Interviewer: The target is a T9SS type A sorting domain-containing protein from Flavobacteriales: MKKLLLSSFLLASTLIFAQTKHTVIIENFSFTPANLLISQGDTVVFDNVQGFHSIDGSQSTYPLNPEGFSNANASAPWTFTHVFNTAGDYDYRCGVHTGSMFGTITVNTSTSVKETTSLSSNSYPNPTTGVIYLSKNKTYTQIEVLNNIGKVVLTKNFPQGNIDVTKLATGTYFMRLYTKEGSTTEKIIVQ

The starting minibinder is: MLTKEEILKKEMNKTMKREDKLSKIYEKLKKEGKLSSEIASKIIKQIDSIEKDYKKFVKFVEENL

Predicted structure:
């Protein structure tokens, strides 16, 4: 019984980790977004579209970073990709504009986002034939629906009580529900 | 008569041109194997200073014009 529950949790975590990418645009003289919130195992793509820059999130510059990340100074265009497997707070800067271009990345665990395991669902019905109703005891800022390989296939900002999934193919999906305090993930079945 | 927005855009373009000259020198020296750590540090310091001067100009314009 305990082994089955642990195996199910690991499978869900693996699917979430495999597919979520976030982009930070670099230009003169900013990172956009400058402050980014992601889940453990997510990927960040730093995309330099203008100017001479680098990413310096090294532990020599920021000793409290849970892991280091950095690339060489170079002119646009370039990308730099890092997978954040360690939860925690990260600081970084441009390695060229060291006094003025700063960013942060906050990497949450599933336990750092308020995952409600005692409630069976924040949404209903499940299975659904096309419409999912959200629990009225929370105010959601965003939802994402992920397919069985972890790719986001639907996003809705500030949902107002229901989600139309009629355009999704029949199958198993994961719905990530965001509040201002964190996120939870629920398995949904579209029929 | 230039607007505040036009004044700031013009100064941004000037700043970018100044940094571009130095970044091209940096990259050329690196490609040729002539970029010592001392020279690299001096070039980066100069680029950083150029951007700092730009920010001072922006602050002056926003506070006074």
């Amino acid at each position: 019984m305990k082994k089955l529950l642990l195996s199910s949790f690991l499978l869900a975590s693996t699917l979430i980790f495999a597919q979520t990418k976030h982009t930070v645009i670099i230009e003169n003289f900013s990172f956009t977004p400058a402050n980014l919130l992601i889940s453990q195992g997510d990927t960040v793509v730093f995309d330099n579209v203008q100017g001479f820059h680098s990413i310096d999130g090294s532990q020599s510059t920021y000793p409290l970073n849970p892991e280091g990340f950095s690339n060489a100074n170079a002119s646009a265009p370039w990308t730099f990709t890092h997978v954040f497997n360690t939860a925690g707070d990260y600081d970084y800067r441009c390695g060229v504009h060291t006094g003025s271009m700063f960013g942060t990345i906050t990497v949450n665990t599933s336990t750092s986002v308020k995952e409600t395991t005692s409630l069976s669902s924040n949404s209903y019905p499940n299975p659904t034939t096309g419409v999912i109703y959200l629990s009225k005891n929370k105010t959601y800022t965003q939802i994402e629906v992920l397919n069985n390989i972890g790719k986001v296939v639907l996003t809705k900002n500030f949902p107002q009580g229901n989600i139309d999934v009629t355009k999704l193919a029949t199958g198993t999906y994961f719905m990530r529900l965001y509040t201002k305090e964190g996120s939870t993930t629920e398995k949904i079945i579209v029929q | 008569m230039l607007t505040k927005e036009e004044i700031l855009k013009k100064e941004m373009n000037k700043t970018m041109k100044r940094e571009d000259k130095l970044s091209k020198i940096y990259e050329k020296l690196k490609k040729e194997g002539k970029l010592s750590s001392e020279i690299a540090s001096k070039i980066i310091k100069q680029i950083d200073s150029i951007e700092k001067d730009y920010k001072k100009f922006v602050k002056f314009v926003e506070e006074n014009l």

All structures and effects on binding here come from computer prediction, not laboratory measurement.

The first trial swaps the binder's glutamate 19 to glutamine, serine 23 to phenylalanine and glutamate 27 to alanine. How does it bind compared with the start?

Designer: Far more weakly, the prediction says, with no reliable pose. Originally, Glu19 hydrogen-bonds to target His97, Glu27 bonds to target Ser75, and Ser23 rests against target Phe52. Lost bonds or crowding could be responsible, but the swaps can't be separated. The starting design stays.

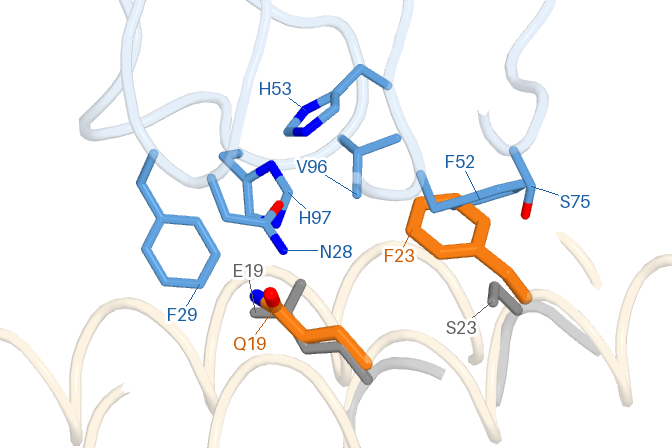
Serine 23 to phenylalanine and glutamate 19 to glutamine, overlaid on the earlier pose near target Phe52 and His97, with old side chains gray, new ones orange and target residues blue. Each close-up shows one of several predicted models, with close polar atoms joined by dashes; only those that persist from model to model count as bonds in the text.

Interviewer: Does swapping methionine 16 to glutamine compromise binding?

Designer: No, it strengthens predicted binding and is kept. Methionine lies against target Asn28 and Gln50. Glutamine still touches the first and hydrogen-bonds to the second, so an amide seems to suit this polar patch.

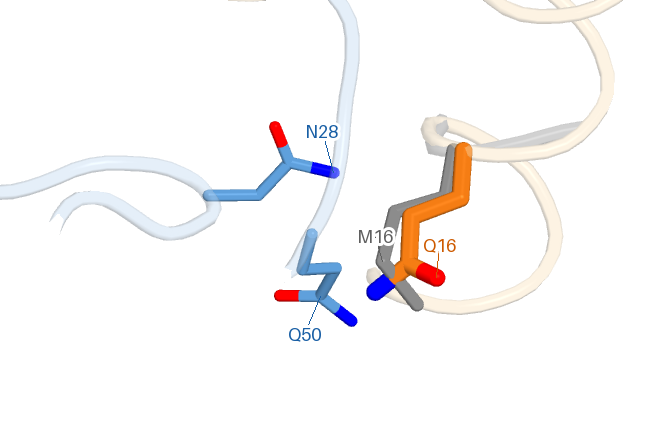
Methionine 16 to glutamine, beside target Asn28 and Gln50.

Interviewer: With isoleucine 47 to phenylalanine, would the complex be more or less stable?

Designer: More stable, as modelled, so it carries forward. Both side chains meet target Phe52 and Val96, and the ring may fill that hydrophobic space better. The contacts alone don't explain the gain, since position 47 loses target His97 and binder Ile44 loses target Phe52.

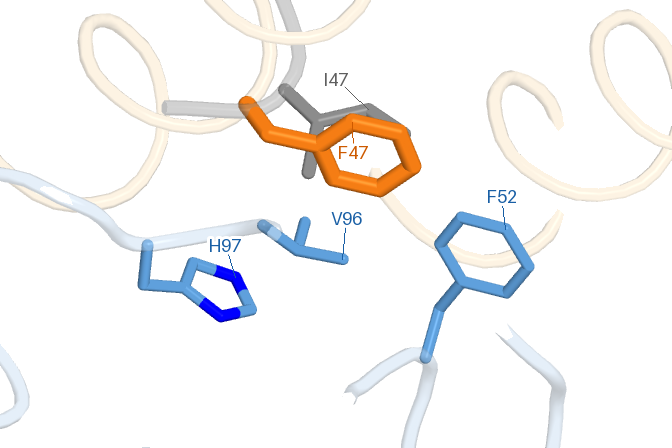
Isoleucine 47 to phenylalanine, with target Phe52, Val96 and His97.

Interviewer: Do phenylalanine 47 to methionine and tyrosine 54 to asparagine make a stronger binder?

Designer: No, a far weaker one is predicted, without a dependable pose, and both are dropped. They remove the rings that meet target Phe52 and Val96 from position 47 and target Phe29 from position 54. Either loss could matter.

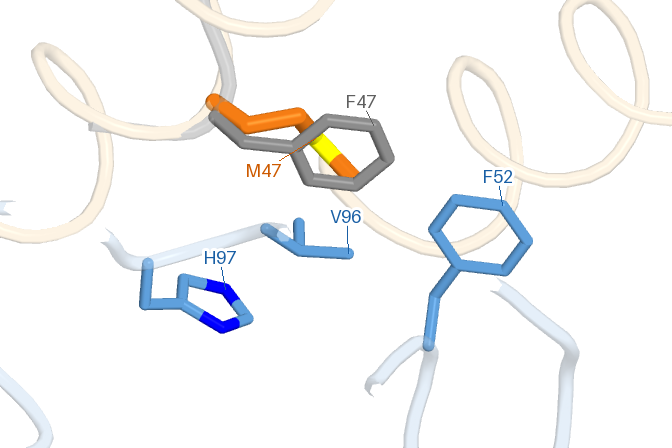
Phenylalanine 47 to methionine, overlaid on the earlier pose near target Phe52, Val96 and His97.

Interviewer: How does methionine 12 to alanine compare with the best design so far?

Designer: It's predicted to bind more weakly, so methionine stays. Met12 reaches target Asn28 and Phe29, whereas alanine makes no lasting contact, probably because it is too short.

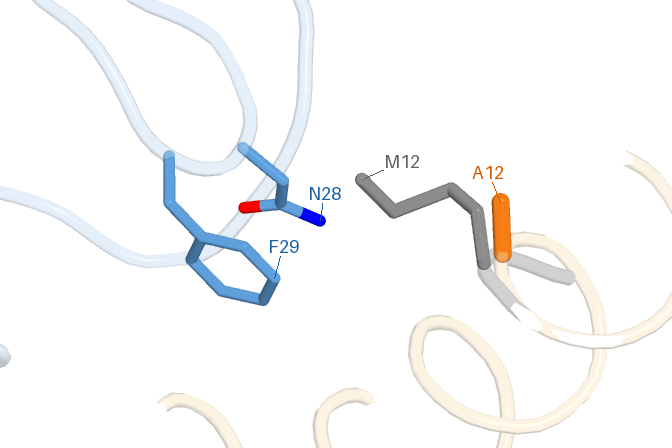
Methionine 12 to alanine, near target Asn28 and Phe29.

Interviewer: Tell me if glutamate 51 to leucine compromises binding.

Designer: It doesn't; computed binding improves, and leucine is adopted. Glutamate touches target Phe29 and His97 and hydrogen-bonds to target Ser100. Leucine gives up that bond but nestles against all three, perhaps sparing the cost of burying a charge. Binder Asp48 also gains packing with target Thr98, and binder Lys55 bonds to the target's Ser100 backbone.

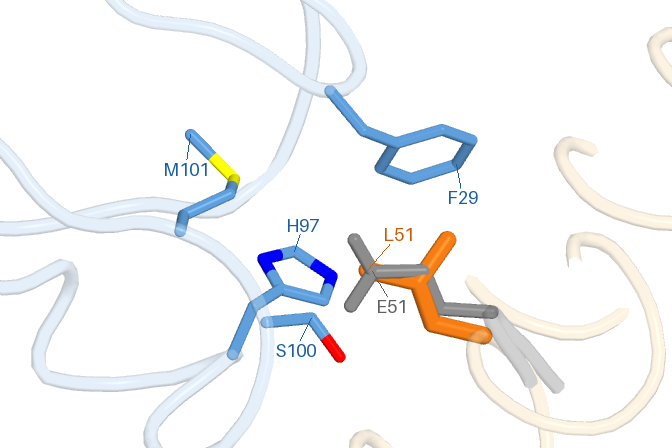
Glutamate 51 to leucine, with target Phe29, His97 and Ser100.

Interviewer: Would glutamate 27 to arginine make the complex more or less stable?

Designer: Far less stable in the prediction, with no settled placement, so it's discarded. Glu27 leans on target Phe52 and hydrogen-bonds to both the backbone and side chain of target Ser75. Arginine's side chain donates hydrogen bonds rather than accepting them, so it probably can't reproduce that arrangement.

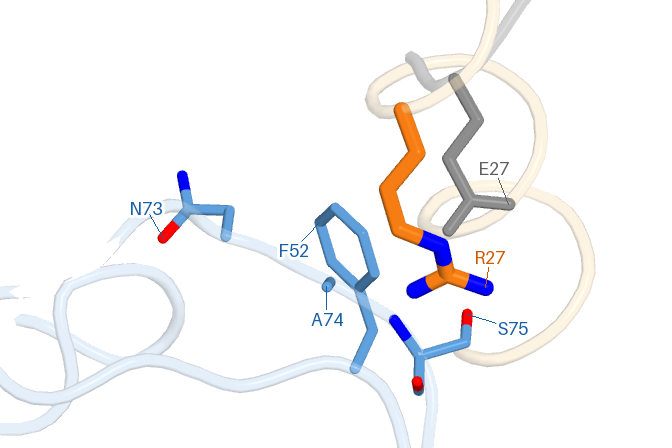
Glutamate 27 to arginine, overlaid on the earlier pose near target Phe52 and Ser75.

Interviewer: Does aspartate 48 to glutamate give a stronger binder?

Designer: No, predicted binding is far weaker and the pose uncertain, so aspartate remains. Asp48 sits against target His97 and Thr98, hydrogen-bonding to the Thr98 side chain and the backbone of target Thr98 and Gly99. The charge is unchanged, which suggests that one extra carbon spoils the fit to this loop.

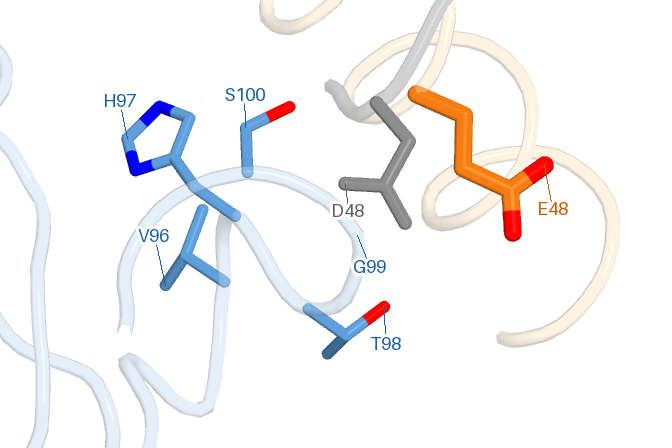
Aspartate 48 to glutamate, overlaid on the earlier pose near target His97, Thr98 and Gly99.

Interviewer: Describe binding after swapping tyrosine 26 to arginine.

Designer: It's modelled as far weaker than the best design so far, with no clear docking position, and tyrosine is retained. Tyr26 lies against target Phe52 and Asn73 and hydrogen-bonds to the latter. A flexible, charged arginine presumably can't replace both ring and hydroxyl.

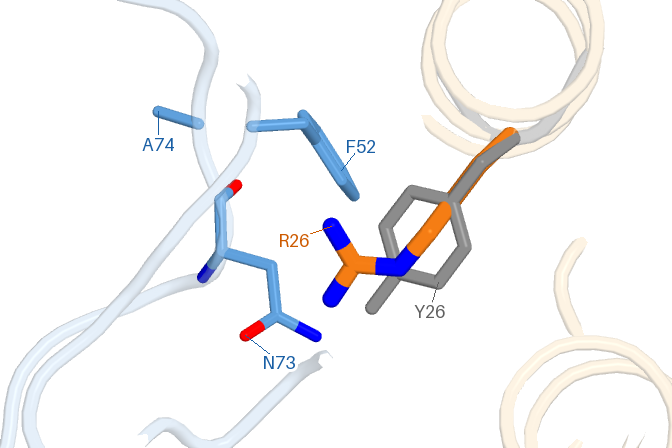
Tyrosine 26 to arginine, overlaid on the earlier pose near target Phe52 and Asn73.

Interviewer: Does leucine 51 to tyrosine compromise binding?

Designer: Yes, predicted binding suffers, so leucine stays. Tyrosine still meets target Phe29 and Ser100 but loses target His97, and binder Lys55 loses its backbone bond to Ser100. The ring may be too bulky here.

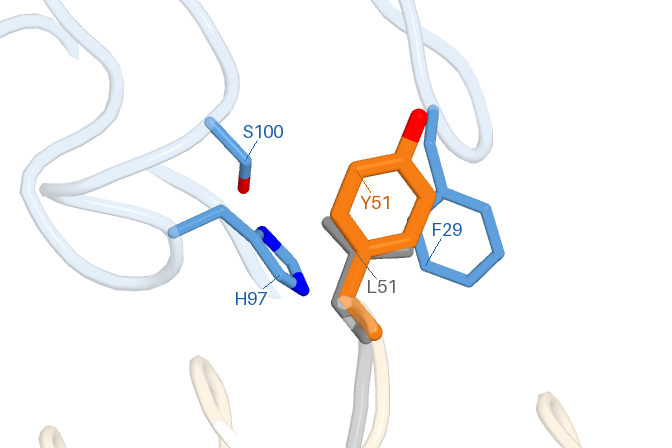
Leucine 51 to tyrosine, with target Phe29, His97 and Ser100.

Interviewer: If glutamate 19 to aspartate and serine 23 to alanine go in, is the complex more or less stable?

Designer: More stable, by the prediction, and both are kept. Asp19 preserves the contact with target Phe29 and the hydrogen bond to target His97 but no longer packs against that histidine, which binder Phe47 now touches. Ala23 meets target Phe52 as serine does. Smaller side chains may allow a closer fit, though neither swap can be credited alone.

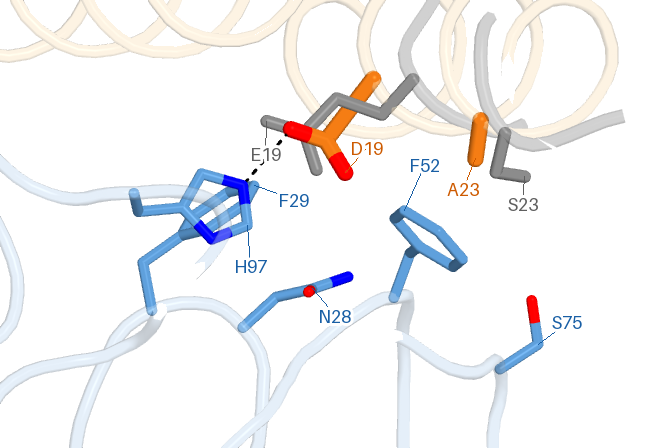
Glutamate 19 to aspartate and serine 23 to alanine, with target Phe29, Phe52 and His97.

Interviewer: Is the binder stronger with glutamine 16 to methionine and leucine 51 to glutamine?

Designer: No, it's expected to bind about as well, and neither is adopted. Met16 still touches target Asn28 and Phe29 but lacks glutamine's hydrogen bonds to target Asn28 and Gln50. Gln51 keeps leucine's partners, while binder Asp48 loses packing with target Thr98 and binder Lys55 loses its bond to target Ser100. The contacts don't explain why these losses cost so little.

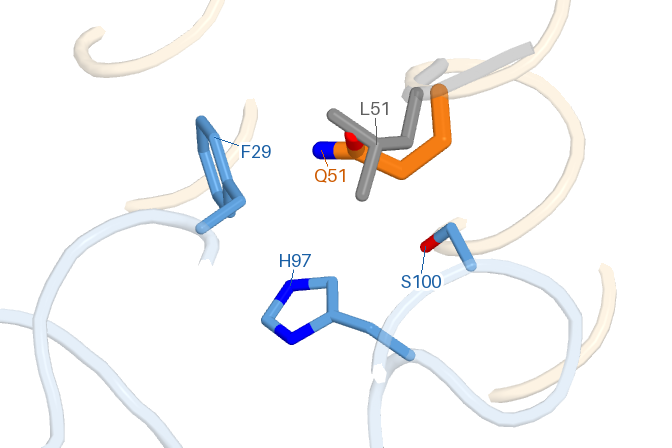
Leucine 51 to glutamine, with target Phe29, His97 and Ser100.

Interviewer: How does glutamine 16 to phenylalanine compare with the best design so far?

Designer: Its computed binding is weaker, so glutamine remains. The ring touches target Asn28 and Phe29 but forfeits the hydrogen bonds, and binder Met12 loses contact with Phe29. Methionine lacks those bonds too, so the ring's bulk may contribute.

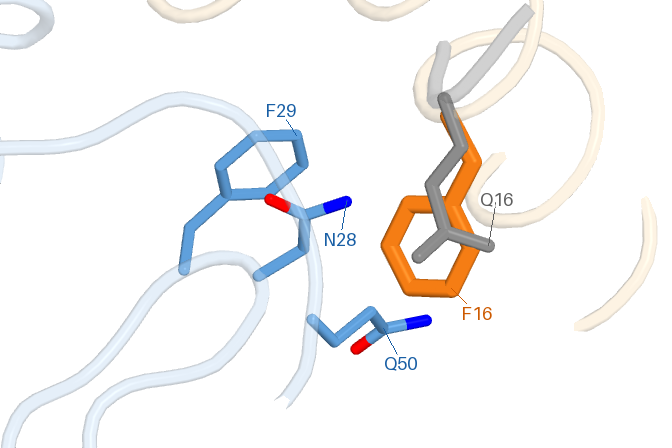
Glutamine 16 to phenylalanine, beside target Asn28, Phe29 and Gln50.

Interviewer: Do glutamate 27 to phenylalanine, isoleucine 44 to leucine and lysine 55 to proline compromise binding?

Designer: Yes, severely in the prediction, and none is kept. Phe27 retains contact with target Phe52 but loses the bond to target Ser75. Leu44 keeps target Val96 but loses Thr98. Pro55 gives up the bond to target Ser100 and may distort the binder's second helix. This trial can't apportion the damage.

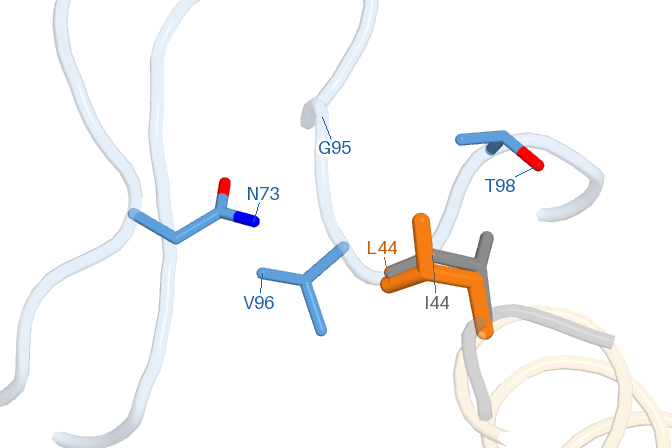
Isoleucine 44 to leucine, near target Val96 and Thr98.

Interviewer: With the binder's arginine 18 to lysine, isoleucine 50 to glutamine and lysine 55 to leucine, is the complex more or less stable?

Designer: More stable, as computed, and all three carry forward. Binder positions 18 and 50 have no persistent target contact before or after. Leu55 only grazes target Ser100, where lysine makes a backbone hydrogen bond. These contacts leave the gain unexplained.

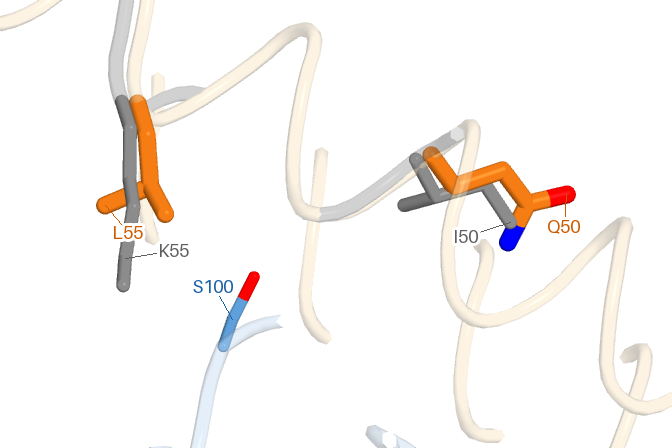
The binder's lysine 55 to leucine and isoleucine 50 to glutamine, with target Ser100.

Interviewer: Do aspartate 19 to tryptophan, tyrosine 26 to leucine and isoleucine 44 to tyrosine make a stronger binder?

Designer: No, it's predicted to be far weaker, with no trustworthy pose, so all are dropped. The swaps remove the side chains bonded to target His97 and Asn73 and add bulk beside target Val96. Any of that could contribute.

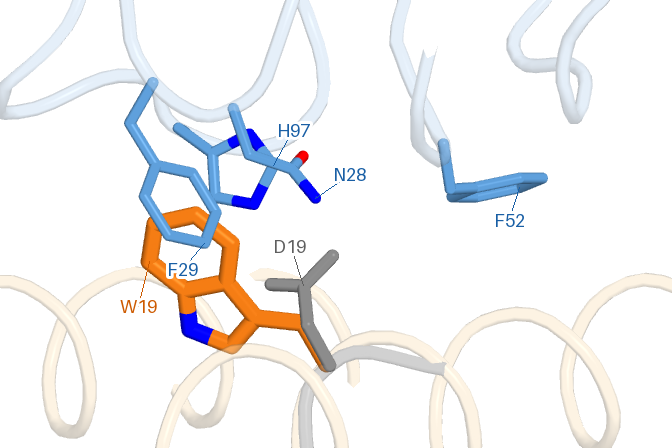
Aspartate 19 to tryptophan, overlaid on the earlier pose near target Phe29 and His97.

Interviewer: Which design is best overall?

Designer: The one that gains Gln16, Lys18, Asp19, Ala23, Phe47, Gln50, Leu51 and Leu55: MLTKEEILKKEMNKTQKKDDKLAKIYEKLKKEGKLSSEIASKIIKQFDSQLKDYLKFVKFVEENL

It's predicted to bind far better than the start, with a confidently modelled interface.

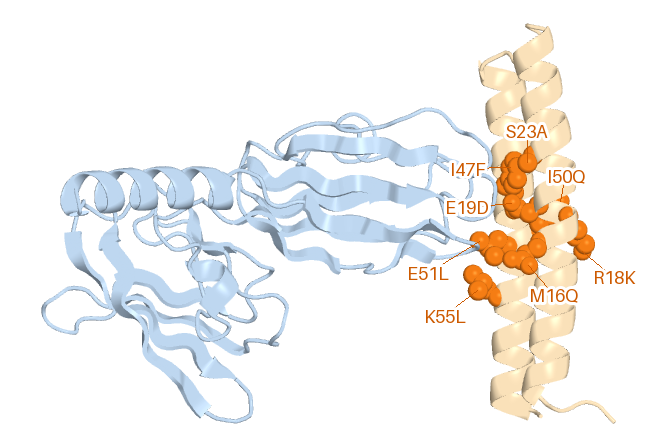
The whole final complex, with the target pale blue, the binder pale orange and side chains that differ from the start as orange spheres.

Interviewer: What does this target want from a binder?

Designer: The predictions favor covering two phenylalanines in its loops. Binder Met12, Thr15 and Leu51 gather around target Phe29, while a small Ala23 and aromatic Tyr26 and Phe47 surround target Phe52. Binder Ile44 and Phe47 cover target Val96.

They also favor well-placed hydrogen bonds: an amide at binder position 16 for target Asn28 and Gln50, an acid at 19 for His97, tyrosine at 26 for Asn73, glutamate at 27 for Ser75, and the short aspartate at 48 for Thr98 and Gly99.

They disfavor trimming binder position 12 to alanine or putting rings at 16 or 51. Among single swaps, the ones most to avoid are arginine at 26 or 27 and a longer acid at 48.